Minibinder substitutions against a Lachnospiraceae core-binding domain protein

The starting design is a helical minibinder of 63 residues that lays its first two helices against a largely hydrophobic, helical surface of the target, a core-binding (CB) domain-containing protein from Lachnospiraceae. All structures and binding effects here are computed, not measured.

Target sequence: MNIRTNLIQSVIGALSGKADDKIIDLVQDVLIIQLNRYELNERCTEVAIRDDTAEGILGKYIATKRIEGKAETTLRRYREQNLALITYLGKHLNKITTNDIRFYLSVKRQRDKVSNRTLDGMRRCYASFFKWRHNQP

Starting binder sequence: SRYALDRLILPSAQEVLMLLLKKGQSIDTIRFVHDVFSSFIENEEIKRELQRFFDEVERLKNQ

Folding the sequences together gives this model.
């Protein structure tokens, strides 16, 4: 049973016996339509990572850089930094813009008080991944 | 993340409340449905956002 079905059943259960059946049908229809428009994967994040997901694509990037001879400590940093960016933005890789990255960096500067040197390192890290991504077939 | 789930519940609840208003449902019915949706939201800021939306629906109902 997925999280969408569990939520719908719980809401309908709370309305049962107290709301008219026509109201219950309305609520159910709205929930089905609205929740189908978005992927609800809180429990699905425990499932195997698919190749076409952002994390799967990042894994391919890291494997490529390992073959190119990058050190394991560098690869761990690349993975952690890109995953943090992608998780924060919460959008498809194809929709992430330069302005999105600039926004994230401004948040990191203000919230975490990171140095300009650290921010430059983060910029170069993201640039490497997204340039590689754009060059993929 | 529970915040992401609460954010997805919010637009569904808002759409239901507006549809109930358009169908001429009583304020008691609309309030009950609002309270049910609110009970499934854990984030207090999102609860307050839904409450503000319900307050506006109630105001429109009284016009």
């Amino acid at each position: 049973m997925n999280i969408r079905t569990n939520l719908i059943q719980s809401v309908i259960g709370a309305l049962s016996g107290k709301a008219d059946d026509k109201i219950i049908d309305l609520v159910q229809d709205v929930l089905i339509i609205q929740l189908n428009r978005y992927e609800l994967n809180e429990r699905c994040t425990e499932v195997a990572i698919r190749d076409d997901t952002a994390e799967g694509i990042l894994g391919k990037y890291i494997a490529t850089k390992r073959i190119e001879g990058k050190a394991e400590t560098t690869l761990r940093r690349y993975r952690e930094q890109n995953l943090a960016l992608i998780t924060y933005l919460g959008k498809h890789l194809n929709k992430i813009t330069t302005n999105d990255i600039r926004f994230y960096l401004s948040v990191k500067r203000q919230r975490d008080k990171v140095s300009n040197r650290t921010l430059d390192g983060m910029r170069r890290c993201y640039a490497s991944f997204f340039k590689w991504r754009h060059n993929q077939p | 993340s529970r915040y992401a789930l609460d954010r997805l519940i919010l637009p569904s609840a808002q759409e239901v409340l507006m549809l109930l208003l358009k169908k001429g449902q009583s304020i008691d019915t609309i309030r009950f449905v609002h309270d049910v949706f609110s009970s499934f939201i854990e984030n207090e800021e999102i609860k307050r956002e839904l409450q503000r939306f319900f307050d506006e629906v109630e105001r429109l109902k009284n016009q």

Binder helix 1 runs along the target from Tyr38 to Ile23 and also reaches target Leu7. Helix 2 mainly covers the target's stretch from Ser10 to Lys18. Each mutant is made from the incumbent, the best design so far, and compared with it. Substituted residues always belong to the binder.

The first mutant has threonine in place of Ser12, which rests against target Gln34. The substitution seems to diminish predicted affinity. The mutant has no reliable modelled placement, so contacts cannot explain the loss, and the starting design stays.

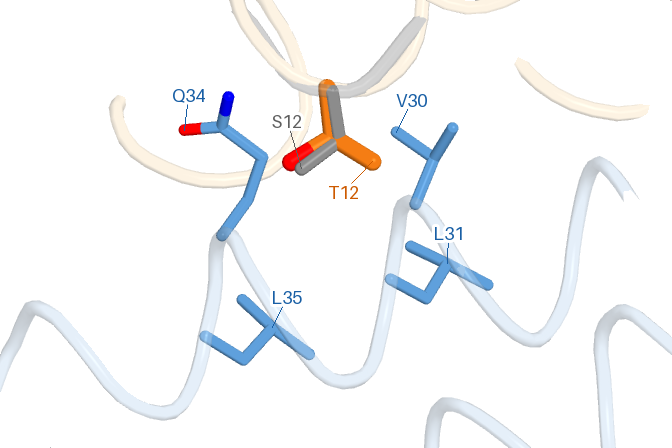
Threonine (orange) in place of binder Ser12 (gray), with target Val30, Leu31, Gln34 and Leu35 (blue). Throughout, dashed lines are the polar contacts of just the one model drawn; some don't hold up in repeat predictions, and the text doesn't count them.

Next come tyrosine in place of Glu15 and methionine in place of Val16. Glu15 touches target Val30 and hydrogen-bonds to target Gln34, while Val16 meets target Val27 and Val30. Predicted binding verdict: worsened. No dependable pose emerges. A lost hydrogen bond or crowding could be responsible, but the two substitutions cannot be separated.

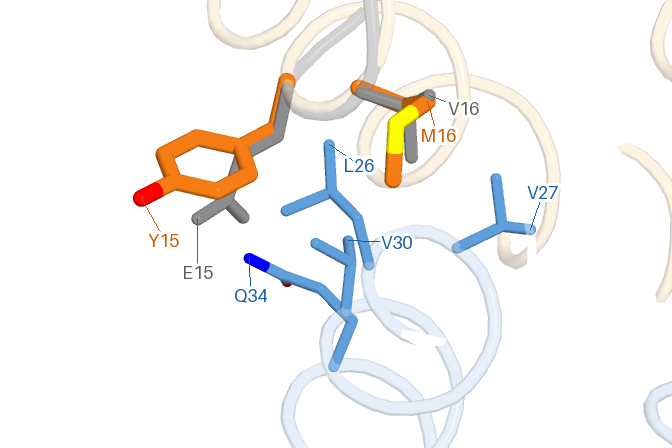
Tyrosine in place of Glu15 and methionine in place of Val16, with target Leu26, Val27, Val30 and Gln34.

Another mutant has glutamate in place of Ser1, which has no lasting target contact, and tyrosine in place of Ile9, which lies against target Leu7. The computed call is worse. Its placement is uncertain; the ring may be too bulky beside Leu7, though tyrosine is not tested alone.

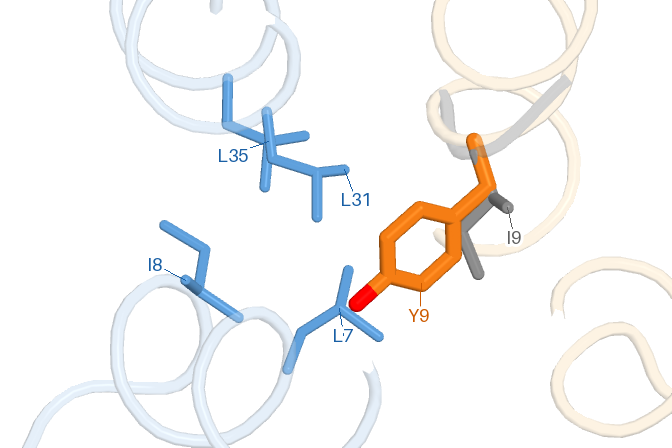
Tyrosine in place of Ile9, with target Leu7, Ile8, Leu31 and Leu35.

Threonine in place of Leu20 comes with tyrosine in place of Phe32. Leu20 touches target Ile23, and Phe32 lies on target Leu15 and Lys18. The pair appears to weaken modelled binding. No trustworthy pose results, so a penalty for adding hydroxyls at nonpolar contacts is only a guess.

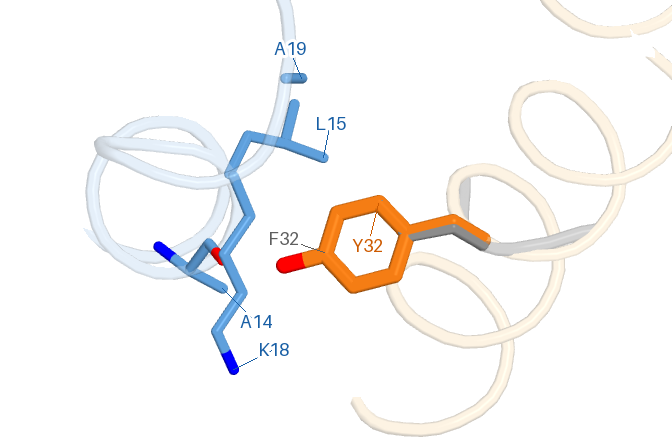
Tyrosine in place of Phe32, with target Ala14, Leu15, Lys18 and Ala19.

Glutamine goes in place of Leu8, a helix 1 residue that sits against target Leu35 and Tyr38. Predicted binding verdict: improved, and this mutant becomes the incumbent. Gln8 keeps the Tyr38 contact and hydrogen-bonds to target Arg4, which a leucine side chain cannot do. The binder also shifts: its Val16 trades target Val30 for Leu31, its Leu20 trades target Ile23 for Leu15, its Leu19 gains target Val27, and its Phe32 leaves target Leu15. The gain may reflect both the polar anchor and the repacking.

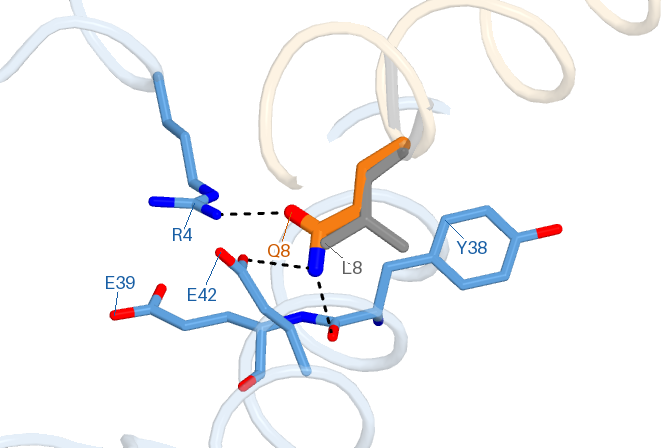
Glutamine in place of Leu8, with target Arg4, Tyr38, Glu39 and Glu42.

The next mutant has leucine in place of Ala4, which grazes target Glu42, and glutamate in place of Leu5, which covers target Ile3 and Arg4. The computed call is no real difference, and neither is kept. Leu4 finds no steady partner, and Glu5 only brushes target Ile3. The contacts do not explain why the lost packing costs so little.

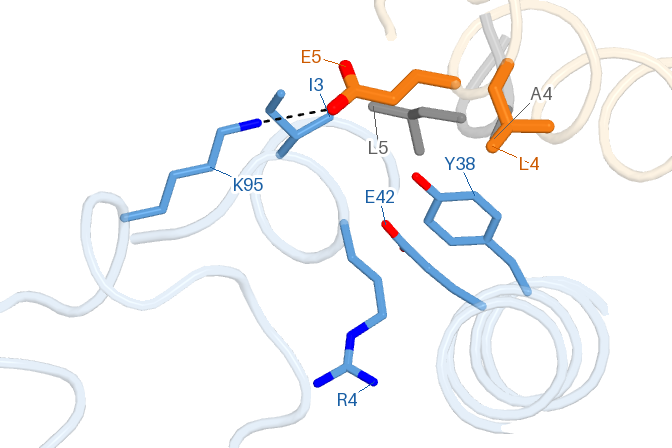
Leucine in place of Ala4 and glutamate in place of Leu5, with target Ile3, Arg4, Tyr38 and Glu42.

Threonine in place of Ser12 is now paired with lysine in place of Glu56. In the incumbent, Ser12 only skims target Leu31, Gln34 and Leu35, and Glu56 on helix 3 makes no stable target contact. The pair seems to enhance predicted affinity, and both are carried forward. Thr12 settles against target Gln34 and Leu35, while Lys56 remains unengaged. The added methyl probably fills a small gap. Threonine fared worse in the starting design, so its value may depend on the pose that comes with Gln8.

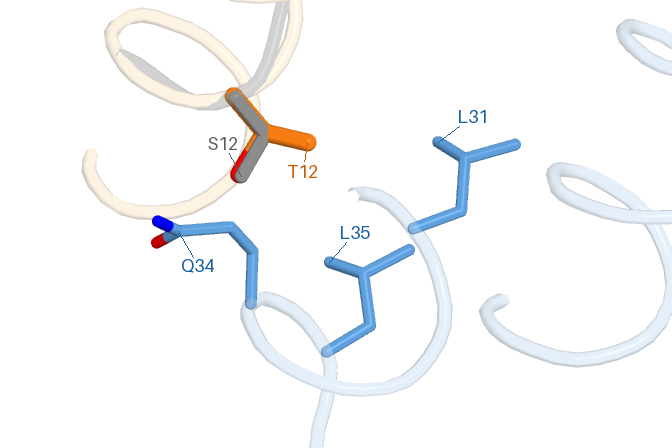
Threonine in place of Ser12, with target Leu31, Gln34 and Leu35.

Glutamine in place of Leu5 alters the side chain lying over target Ile3 and Arg4. Modelled binding verdict: worsened. Gln5 retains only a faint contact with Ile3. Lost hydrophobic packing is plausible, but cannot be the whole story, since glutamate here was tolerated alongside binder Leu4.

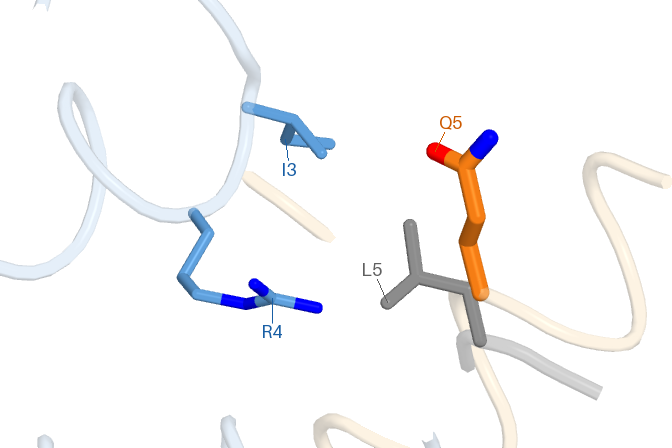
Glutamine in place of Leu5, with target Ile3 and Arg4.

On helix 2, glutamine goes in place of Thr29, which leans on target Lys18. The predicted call is far worse. Gln29 still touches Lys18 and adds a hydrogen bond to its backbone, but Gln25 in the binder's loop loses contact with target Ala19. The longer side chain may disturb the fit of that loop, at a cost the new bond does not repay.

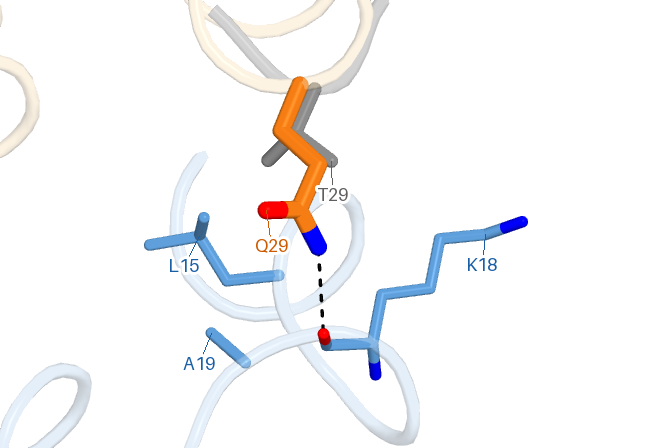
Glutamine in place of Thr29, with target Leu15, Lys18 and Ala19.

Leucine in place of Gln8 and serine in place of Thr12 restore two starting residues. In this incumbent, Gln8 hydrogen-bonds to target Arg4 and the backbone of target Gln34 and touches target Leu35, while Thr12 meets the same Gln34 and Leu35. The pair seems to diminish predicted affinity greatly. The mutant cannot be placed reliably. It still carries Lys56, which suggests that the lysine alone does not sustain the earlier gains.

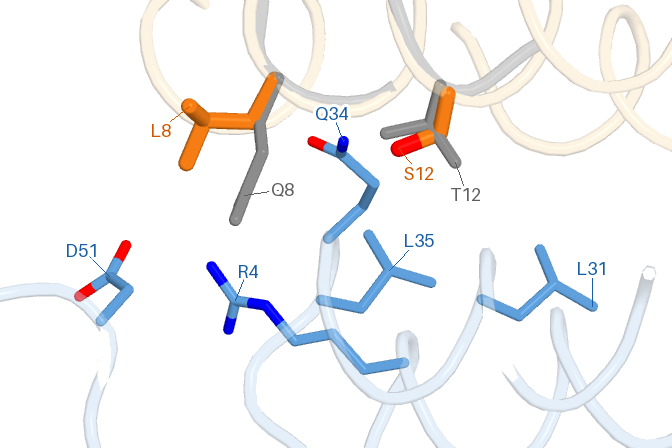
Leucine in place of Gln8 and serine in place of Thr12, with target Arg4, Leu31, Gln34 and Leu35.

Histidine goes in place of Phe40, whose ring spans target Asn6, Leu7 and Ser10. Computed binding verdict: worsened. His40 holds on to Leu7 alone. The smaller, more polar ring likely covers this patch less well.

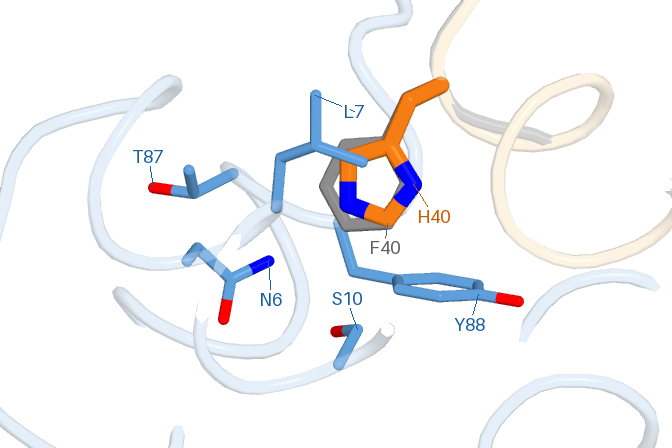
Histidine in place of Phe40, with target Asn6, Leu7 and Ser10.

Tyrosine in place of Leu5 comes with tyrosine in place of Phe32. Leu5 contacts target Ile3 and Arg4, and Phe32 now contacts target Ala14 and Lys18. The modelled call is far worse, with no dependable pose to inspect. Both mutants containing Tyr32 lose ground, but each has another substitution, so the blame is unsettled.

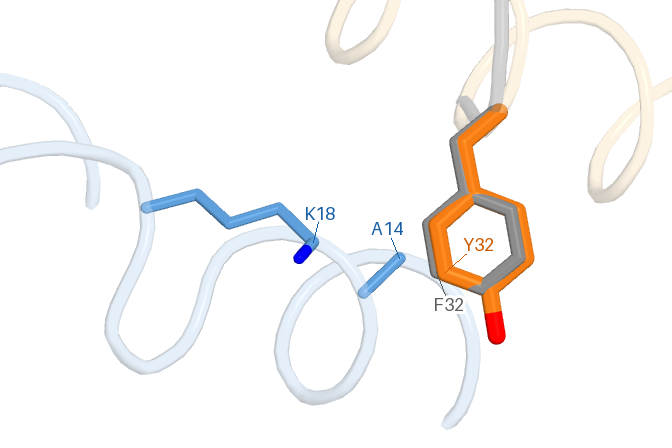
Tyrosine in place of Phe32, with target Ala14 and Lys18.

Leucine in place of Ile9 changes the branching of the side chain that meets target Leu7. The substitution appears to lower predicted affinity. Leu9 only grazes target Leu7 and Leu35. The two isomers are similarly hydrophobic, so shape is the likely cause.

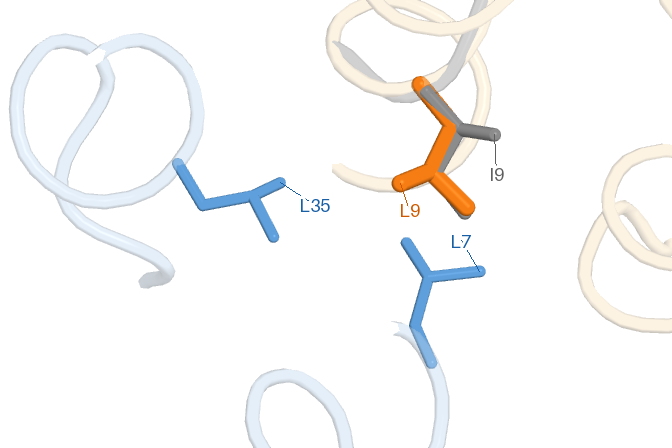
Leucine in place of Ile9, with target Leu7 and Leu35.

Alanine in place of Phe32 is paired with isoleucine in place of Val33. Phe32 rests on target Ala14 and Lys18, and Val33 on target Leu15. Predicted binding verdict: improved, and both enter the incumbent. Ala32 makes no lasting contact, while Ile33 reaches across target Val11, Ala14 and Leu15. Removing the ring may let isoleucine seat on this nonpolar patch, although neither substitution is tested alone.

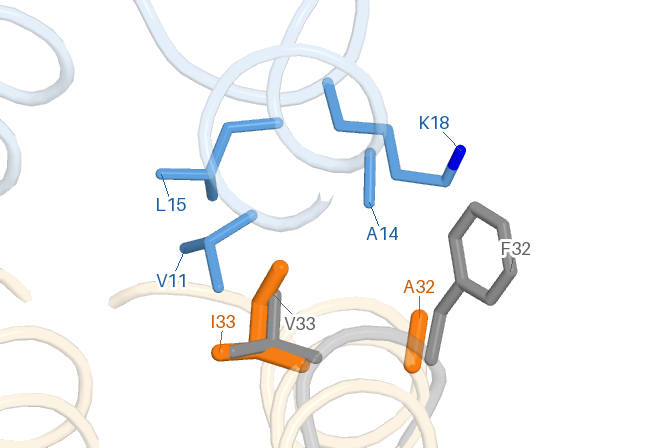
Alanine in place of Phe32 and isoleucine in place of Val33, with target Val11, Ala14, Leu15 and Lys18.

Aspartate goes in place of Thr29, which still lies against target Lys18. The computed call is far worse. Asp29 keeps that contact but shows no salt bridge, and the contacts alone do not account for so large a loss. Taken with the glutamine result, this suggests that the site suits threonine's compact, partly nonpolar shape.

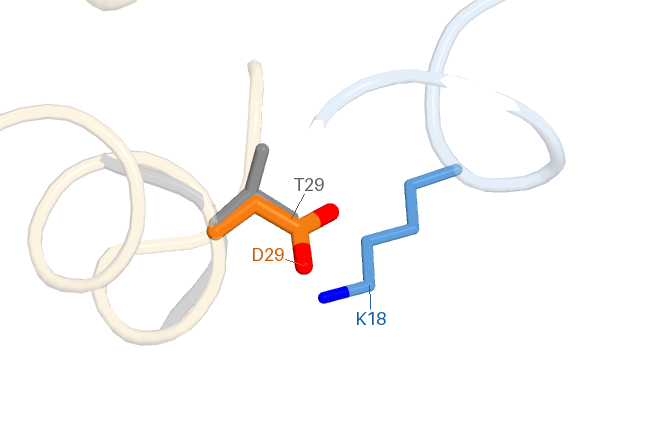
Aspartate in place of Thr29, with target Lys18.

Serine in place of Thr12 removes a methyl from the residue resting on target Gln34. The substitution seems to diminish predicted affinity, so threonine stays. Ser12 makes only glancing contact with target Leu31, Gln34 and Leu35. This mutant isolates position 12 and supports the idea that the methyl tightens packing when Gln8 is present.

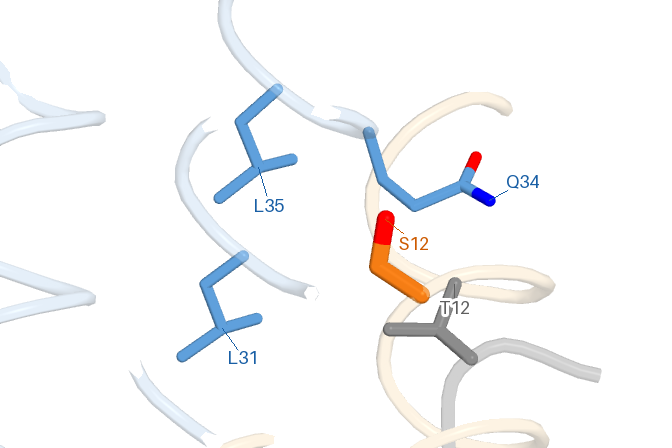
Serine in place of Thr12, with target Leu31, Gln34 and Leu35.

The best design overall has glutamine in place of Leu8, threonine in place of Ser12, alanine in place of Phe32, isoleucine in place of Val33 and lysine in place of Glu56. It is predicted to bind far better than the starting design, with moderate confidence in the modelled interface.

Final binder sequence: SRYALDRQILPTAQEVLMLLLKKGQSIDTIRAIHDVFSSFIENEEIKRELQRFFDKVERLKNQ

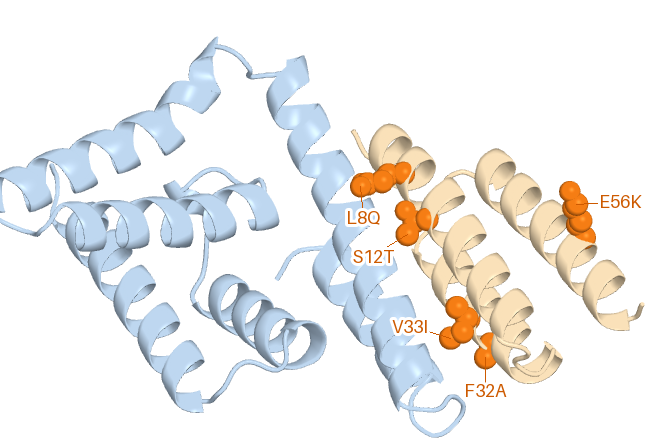
The whole final complex, with the target pale blue, the binder pale orange and the side chains that differ from the start as orange spheres.

On binder helix 1, the predictions favor glutamine at 8, hydrogen-bonded to the backbone of target Gln34, together with threonine at 12. Binder Glu15 also hydrogen-bonds to that Gln34. Aliphatic side chains flank this polar group: Leu5 on target Ile3, Ile9 on target Leu7, and Val16, Leu19 and Leu20 over target Leu15, Leu26, Val27 and Leu31. On helix 2, they favor compact Thr29 beside target Lys18, small Ala32 paired with Ile33, and phenylalanine at 40. Binder Val36 and Phe37 complete this hydrophobic face, though neither is varied.

The predictions disfavor glutamine or aspartate at 29, histidine at 40, leucine at 9, glutamine at 5 and, once Gln8 is present, serine at 12. Every mutant that adds an interface tyrosine also fares worse, though always with another substitution alongside. Overall, the models favor closely fitting side chains, and an added hydrogen bond or a complementary charge does not by itself ensure a gain.